Scientist: The binder, an antibody Fv, covers a largely helical surface of major capsid protein 1 from Acidianus filamentous virus 1, where acidic side chains lie among small nonpolar patches.

Target: MAKLNRKLRQDSTDRYKTKLYLWRNLGGLIPEDMAISVTESITADWKQYNDMMSKVRNETLDILKTNKVATEDYIGYIAFAEELAHQVWKNKNSSPDPNTANEASKTDLESKYSDVYGLDVTVLDAIYNAVIPIIMGGGS

Starting design: VH: QVQLVQSGAEVKKPGASVKVSCKASGYTFTSYDMHWVRQAPGQGLEWMGYIFPRTSKTKYNEKFKGKATMTSDTSASTAYMELSSLRSDDTAVYYCARRPRFKSGLDYWGQGTTVTVSS VL: DIVMTQSPSTLSASVGDRVTITCKASQSIYKQLAWYQQKPGKAPKLLISDASFLQSGVPSRFSGSGSGTEFTLTISSLQPDDFATYFCQQSFGSPFTFGQGTKLEIK

Backbone model:
């Protein structure tokens, strides 16, 4: 249990270090006053992304309550929702056909979380259907 | 080719138990949830719960917790539902039904098992 | 629990008619809705999954639409085989409740 918790913290720290690495490489090619402007842009992008993820987490928690999911399974469903949201966000921003890419992401992630981690596909489906409008929805 | 064949009709007295079987064929039994749905005489459909045979993980409609117990035997490709402490309002047709992967709904149904509880 | 309300409860129609059955959810279920057909003494048959996805072997005169809280099942030209009871079911939130049913009768 202690080793798993330490691993999860290390994974989060590694993601933060990766983001700093990208910023530093961008900043290393530009003047300091322009680097301050880039830092503010990166910070704004992170705020938008974190706000989106906060909405995803909150909606996921509501779905878990609605489906009477046991508290010990929450971590797995939240991990699914975050991984899905990240893929949907990437598909929206980099795929020529985000809807088709999102359906592929759905099938891939639901299969992984149901077959490997034993999560309830009906709950995973509910999460998918709630996440899509949060990220894709320009009118919802 | 997918087929769900249920056990035959049962007549029981109040307080007894009954175990309904649902034998699956034509697909990989351990890859699909098996749901149970009841229909009282002249009534609509009521979802009772499901079992995932690979893990034996179950989910119950709260209304049927303590009443219904869902199990499976993967070597026999058979799902079971036991109803305990039967009452007259447990008289119904009980269906097993399979959920398709990655879509909503129950795509294949057993023929139904009539359970009659009378004093 | 999420309540599914079907309307009408009974519908009389003639062969060749276009009919529409409505299902309303007490909260958003997004697209997590299925439609079933049931004939007397028989198990239900899945017609439509995910609100609009037509099941294999189901005639194309059946169609489904809607999302959120309001859904419809449409039969574009009734055939004699279509006189049955129709149910919707949500699978967004446990327990996965059914509508009360719509009986489609010959006029």
């Amino acid at each position: 249990m202690a080793k798993l918790n330490r691993k999860l913290r290390q994974d989060s720290t590694d993601r933060y270090k990766t983001k700093l690495y990208l910023w530093r490489n961008l900043g290393g090619l530009i003047p300091e006053d322009m680097a301050i402007s880039v830092t503010e842009s990166i910070t704004a992008d992170w705020k938008q992304y974190n706000d989106m993820m906060s909405k995803v987490r909150n909606e996921t928690l509501d779905i878990l309550k609605t489906n009477k999911v046991a508290t010990e399974d929450y971590i797995g469903y939240i991990a699914f929702a975050e991984e899905l949201a990240h893929q949907v966000w990437k598909n929206k921003n980099s795929s020529p056909d985000p809807n088709t890419a999102n359906e592929a992401s759905k099938t891939d992630l639901e299969s992984k979380y149901s077959d490997v981690y034993g999560l309830d596909v009906t709950v995973l489906d509910a999460i998918y259907n709630a996440v899509i409008p949060i990220i894709m929805g320009g009118g919802s | 080719q997918v087929q769900l064949v249920q056990s035959g009709a049962e007549v029981k007295k109040p307080g007894a138990s009954v175990k309904v079987s649902c034998k699956a064929s034509g697909y990989t039994f351990t890859s699909y949830d098996m749901h149970w749905v009841r229909q009282a005489p002249g009534q609509g459909l009521e979802w009772m719960g499901y079992i995932f045979p690979r893990t034996s993980k179950t989910k119950y409609n709260e209304k049927f917790k303590g009443k219904a117990t869902m199990t499976s035997d993967t070597s026999a490709s058979t799902a079971y539902m036991e109803l305990s402490s039967l009452r007259s309002d447990d008289t119904a047709v009980y269906y097993c039904a399979r959920r398709p992967r990655f879509k909503s709904g129950l795509d294949y149904w057993g023929q139904g098992t009539t359970v009659t509880v009378s004093s | 629990d999420i309540v599914m309300t079907q309307s009408p409860s009974t519908l009389s129609a003639s062969v060749g008619d276009r009919v529409t059955i409505t299902c309303k959810a007490s909260q958003s279920i997004y697209k997590q809705l299925a439609w079933y057909q049931q004939k007397p003494g028989k198990a239900p048959k899945l017609l439509i999954s995910d609100a609009s996805f037509l099941q294999s072997g189901v005639p194309s005169r059946f169609s489904g639409s809607g999302s959120g809280t309001e859904f419809t099942l449409t039969i574009s030209s009734l055939q004699p085989d279509d006189f049955a009871t129709y149910f919707c079911q949500q699978s967004f939130g446990s327990p996965f409740t059914f509508g009360q049913g719509t009986k489609l009768e010959i006029k």

Colleague: All structures and binding outcomes here are computed, not measured. Numbering is sequential along each chain. HC and LC mark the binder's heavy and light chains, and residues without either label are the target's.

Scientist: The first round pairs LC F92W with LC F96S. In CDR-L3, LC Phe92 rests against Ile63 and Ala126 and makes a backbone hydrogen bond to Asn67, while LC Phe96 meets Thr122. Is predicted binding tighter or looser?

Colleague: Far looser, with no reliable pose. Either extra bulk or a lost ring could be responsible. The start remains the parent, the running best on which edits are made.

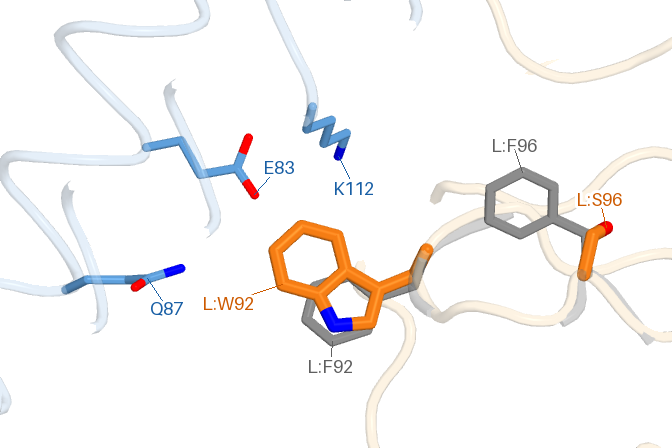
LC F92W and F96S with target Glu83, Gln87 and Lys112, the old binder overlaid on the new pose, with old side chains gray, new ones orange and target residues blue. Throughout, dashed lines are the polar contacts of just the one model drawn; the discussion ignores those that don't recur across predictions.

Scientist: LC Gln32, in CDR-L1, lies against Asp125 and Asn129 and hydrogen-bonds to the latter. Would LC Q32K bind less well in the model?

Colleague: Yes, far less well. No convincing pose emerges, so contacts cannot explain why.

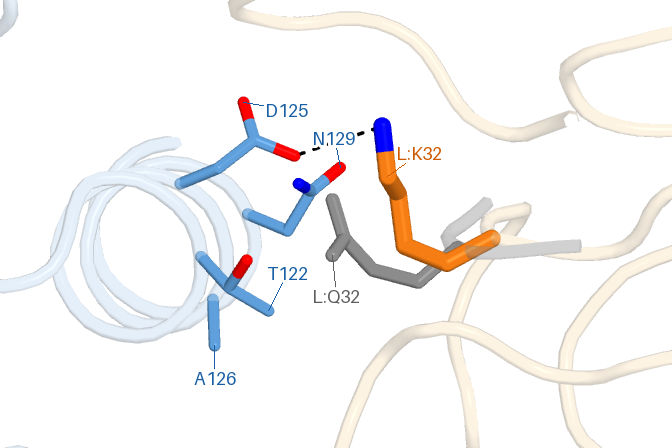
LC Q32K with target Thr122, Asp125, Ala126 and Asn129.

Scientist: Is predicted binding preserved, improved or reduced when LC Q32Y replaces that same glutamine?

Colleague: Greatly reduced, again without a dependable pose. The ring may be too large for this spot.

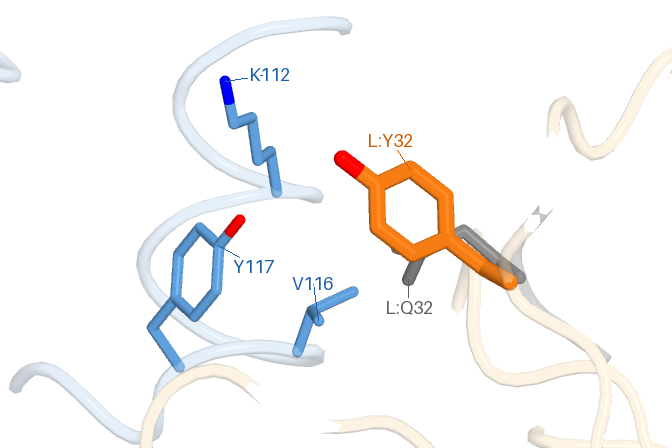
LC Q32Y with target Lys112, Val116 and Tyr117, the old binder overlaid on the new pose.

Scientist: Would LC Q32N, which shortens that glutamine by one carbon, make binding worse or better?

Colleague: Better, by prediction, and this becomes the parent. LC Asn32 keeps both interactions with Asn129 but leaves Asp125. Elsewhere, HC Tyr50 loses its packing against Asp120 and HC Lys57 its salt bridge to Asp73. The shorter amide probably fits more comfortably.

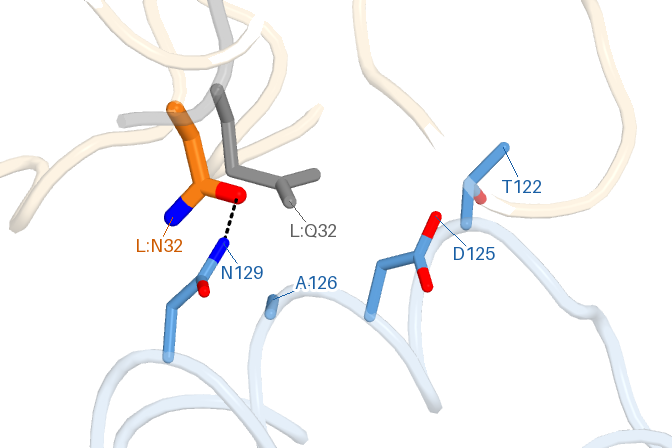
LC Q32N with target Asp125, Ala126 and Asn129.

Scientist: HC Asp33, in CDR-H1, sits near the similarly charged Asp120, and LC Ser94 makes a backbone hydrogen bond to Asn67. Do HC D33Q and LC S94I tighten or loosen binding?

Colleague: They are predicted to tighten it, and both carry forward. HC Gln33 hydrogen-bonds to Asp120, LC Ile94 adds packing against Asn67 and Lys68, and HC Glu62 gains a salt bridge to Lys68. Relieved repulsion and added packing may both help, but neither edit is isolated.

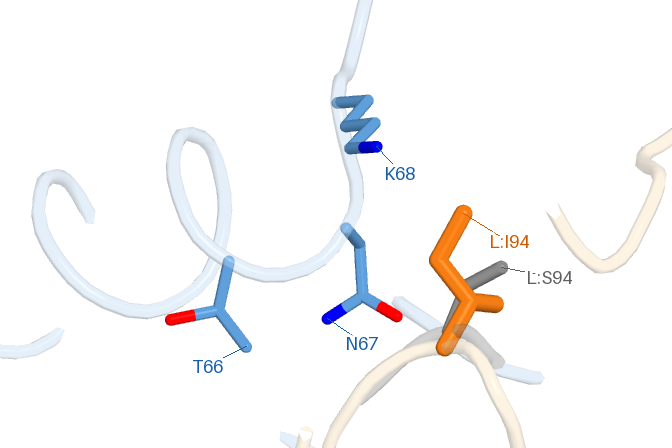
LC S94I with target Thr66, Asn67 and Lys68.

Scientist: LC F53Y changes a CDR-L2 residue grazing Glu103, and LC I94D replaces the isoleucine against Asn67 and Lys68. Would this pair bind less well than the parent?

Colleague: No, about as well in the model, so the parent stays. LC Tyr53 has no lasting contact. LC Asp94 forms a salt bridge with Lys68 while HC Glu62 loses its own, perhaps an even trade.

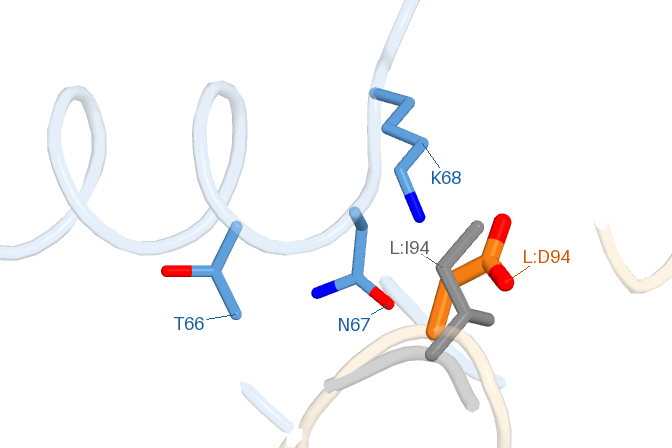
LC I94D with target Thr66, Asn67 and Lys68.

Scientist: HC Gln33 bonds to Asp120. HC Phe102, in CDR-H3, covers Thr107, Glu110 and Ser111, with a backbone hydrogen bond to Lys106. Do HC Q33H and HC F102Y preserve, improve or reduce predicted binding?

Colleague: They preserve it, and the parent stands. Both replacements keep those contacts, which suggests that histidine can serve as the hydrogen-bond partner and tyrosine as the ring.

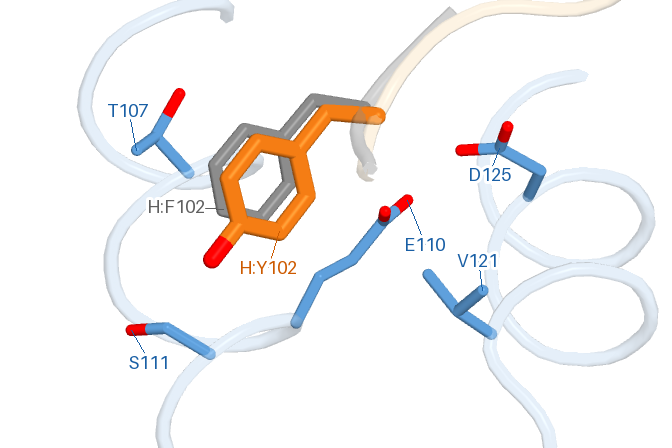
HC F102Y with target Thr107, Glu110 and Ser111.

Scientist: This round combines HC R101E, LC N32T and LC I94Q. HC Arg101 forms a salt bridge with Asp115, LC Asn32 holds Asn129, and LC Ile94 contacts Asn67 and Lys68. Is modelled binding worse or better?

Colleague: Neither, so none is kept. HC Glu101 loses the bridge and only brushes Glu110, LC Thr32 still bonds to Asn129, and LC Gln94 gains a hydrogen bond to Asp120. Gains may offset losses.

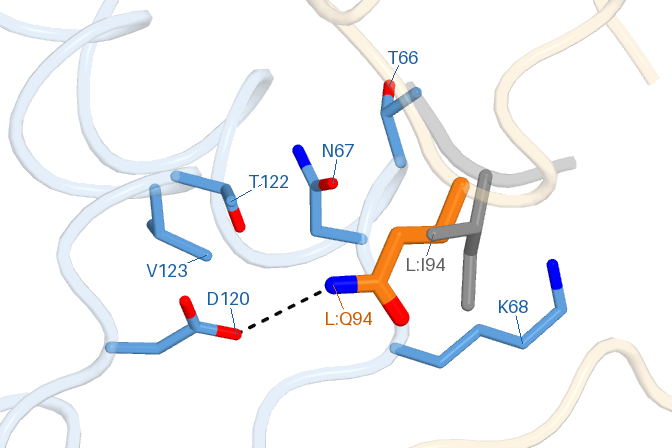
LC I94Q with target Asn67, Lys68 and Asp120.

Scientist: HC F102G removes the ring over Thr107, Glu110 and Ser111, and HC K103R replaces a lysine skimming Glu103, Lys106 and Asp125. Is the pair expected to bind more tightly or more loosely?

Colleague: About the same, leaving the parent in place. HC Gly102 keeps only the backbone bond to Lys106. HC Arg103 forms a salt bridge with Glu103, which may compensate for the ring despite the nearby positive Lys106.

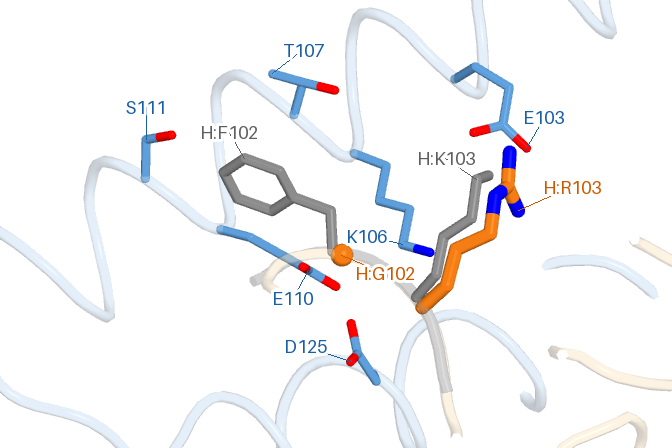
HC F102G and K103R with target Glu103, Lys106, Thr107 and Glu110.

Scientist: Would HC F102A alone, trimming away that same ring, bind less well?

Colleague: Yes, predicted binding is weaker. The backbone bond survives, but the packing along the helix goes. The ring therefore seems useful, and here there is no new arginine to offset its loss.

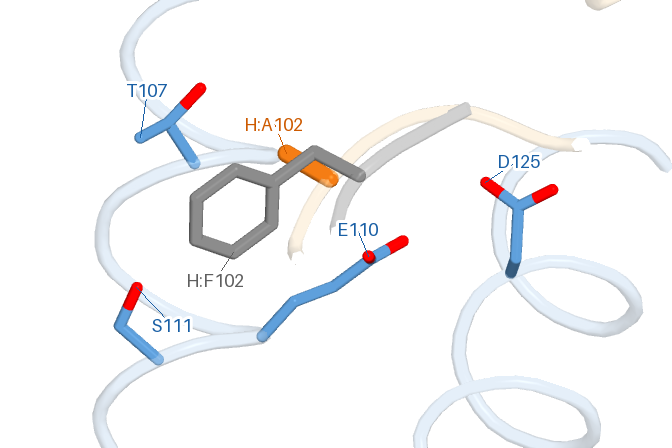
HC F102A with target Thr107, Glu110 and Ser111.

Scientist: LC Ser28 has no stable target contact, while LC Asn32 bonds to Asn129. Is binding preserved, improved or reduced after LC S28Q with LC N32H?

Colleague: Sharply reduced in the prediction. LC Gln28 stays unengaged, while LC His32 touches Asp125, Ala126 and Asn129, hydrogen-bonding to Asn129 and the Asp125 backbone. Those contacts don't explain the drop. Excess size would fit the other variants there, though this pair doesn't isolate it.

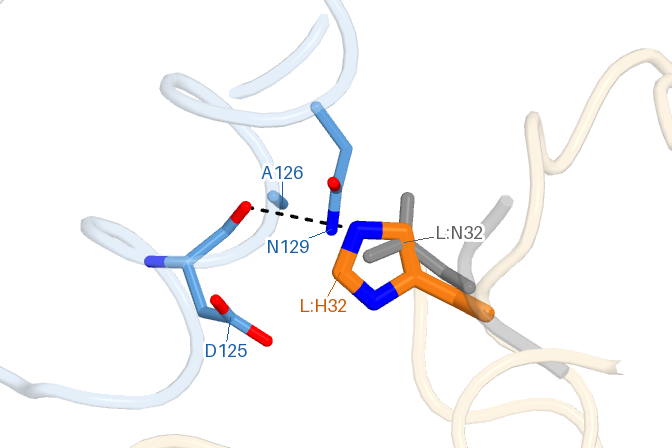
LC N32H with target Asp125, Ala126 and Asn129.

Scientist: Would LC I94M, replacing the isoleucine against Asn67 and Lys68, make predicted binding worse or better?

Colleague: Slightly worse. Methionine keeps the backbone bond to Asn67 but loses the packing. It also lacks the extra polar contacts that may have compensated with aspartate or glutamine.

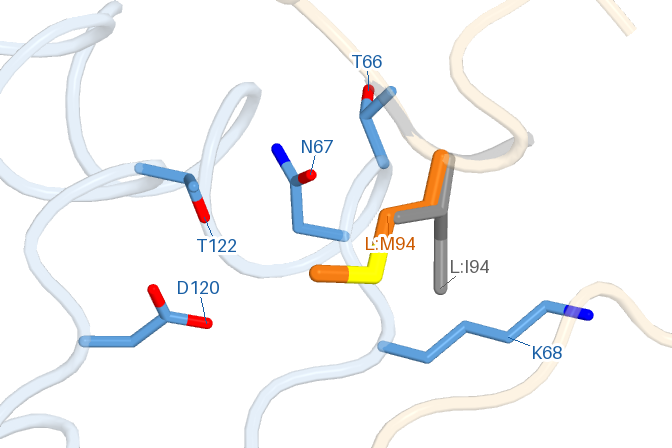
LC I94M with target Thr66, Asn67 and Lys68.

Scientist: In CDR-H2, HC Phe52 makes no persistent contact and HC Arg54 pairs with Asp115. LC Gly93 just reaches Thr66 and Asn67. Do HC F52Y, HC R54Q and LC G93F tighten or loosen binding?

Colleague: They loosen it greatly in the model. HC Tyr52 and HC Gln54 only graze Asp115, and LC Phe93 presses against Thr66 and Asn67. The lost positive charge or a loop strained by replacing glycine could be responsible.

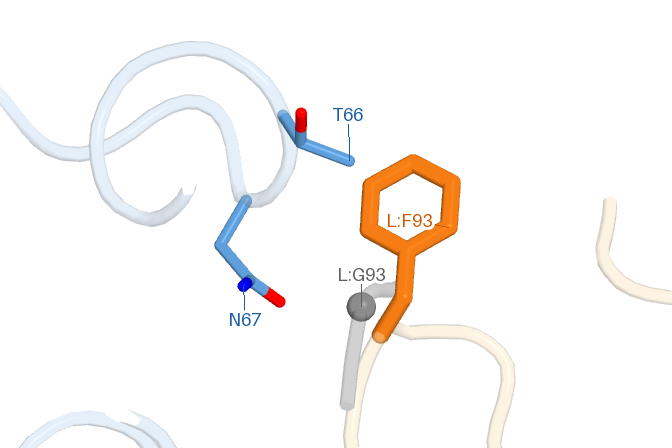
LC G93F with target Thr66 and Asn67.

Scientist: HC Arg54 has that salt bridge to Asp115, HC Lys103 lightly contacts Glu103, Lys106 and Asp125, and LC Ile29 has no regular target partner. Would HC R54K, HC K103R and LC I29V together bind less well?

Colleague: No, slightly better by prediction, making this the parent. HC Lys54 hydrogen-bonds to the Asp115 backbone, HC Arg103 bridges to Glu103, and LC Val29 stays unengaged. LC Phe92 also regains contact with Ala126. Having the Glu103 bridge alongside the HC Phe102 ring may help, but no single edit can be credited.

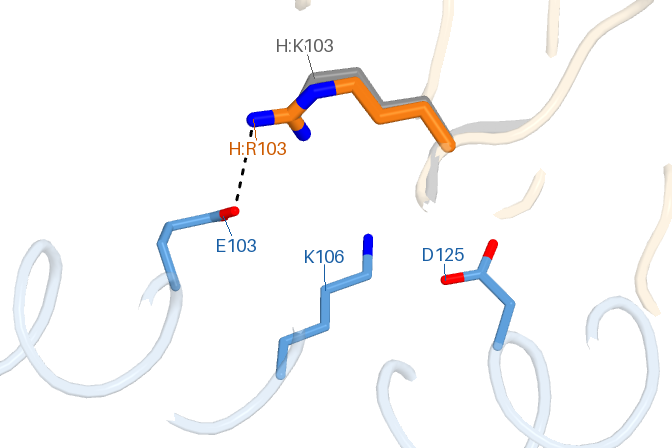
HC K103R with target Glu103, Lys106 and Asp125.

Scientist: HC Gln33 now contacts Asp120 and Val121, HC Lys54 bonds to the Asp115 backbone, and LC Gly93 skims Thr66 and Asn67. Do HC Q33E, HC K54L and LC G93F preserve, improve or reduce predicted binding?

Colleague: They reduce it severely. HC Glu33 hydrogen-bonds to Val121 and Thr122 but puts negative charge beside Asp120. HC Leu54 loses the backbone bond, and LC Phe93 leans on Thr66. Repulsion, lost positive charge and loop strain are all plausible causes.

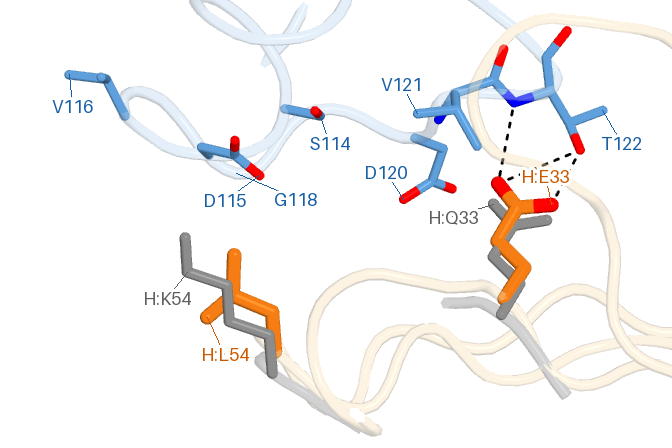
HC Q33E and K54L with target Asp115, Asp120, Val121 and Thr122.

Scientist: Which design is best overall?

Colleague: The one carrying HC D33Q, R54K and K103R with LC I29V, Q32N and S94I. It is predicted to bind far better than the start, with a confidently modelled interface.

Final design: VH: QVQLVQSGAEVKKPGASVKVSCKASGYTFTSYQMHWVRQAPGQGLEWMGYIFPKTSKTKYNEKFKGKATMTSDTSASTAYMELSSLRSDDTAVYYCARRPRFRSGLDYWGQGTTVTVSS VL: DIVMTQSPSTLSASVGDRVTITCKASQSVYKNLAWYQQKPGKAPKLLISDASFLQSGVPSRFSGSGSGTEFTLTISSLQPDDFATYFCQQSFGIPFTFGQGTKLEIK

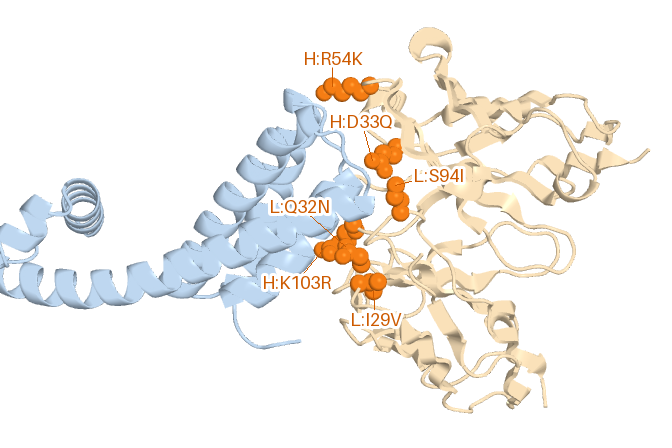
The whole final complex, target pale blue and binder pale orange, with side chains that differ from the start as orange spheres.

Scientist: What does this target want from a binder?

Colleague: The predictions favor a small polar side chain at LC 32 facing Asn129, and a neutral hydrogen-bond partner at HC 33 facing Asp120. They favor an aromatic ring at HC 102, probably with arginine at HC 103 and a positive residue at HC 54. Isoleucine suits LC 94, though aspartate and glutamine are tolerated in combinations. LC Tyr30, LC Phe92, LC Phe96 and HC Arg99 supply further packing.

They disfavor long or bulky residues at LC 32 and, with less certainty because the edits come in groups, an acid at HC 33, phenylalanine at LC 93, and changing LC Phe92 and LC Phe96 together.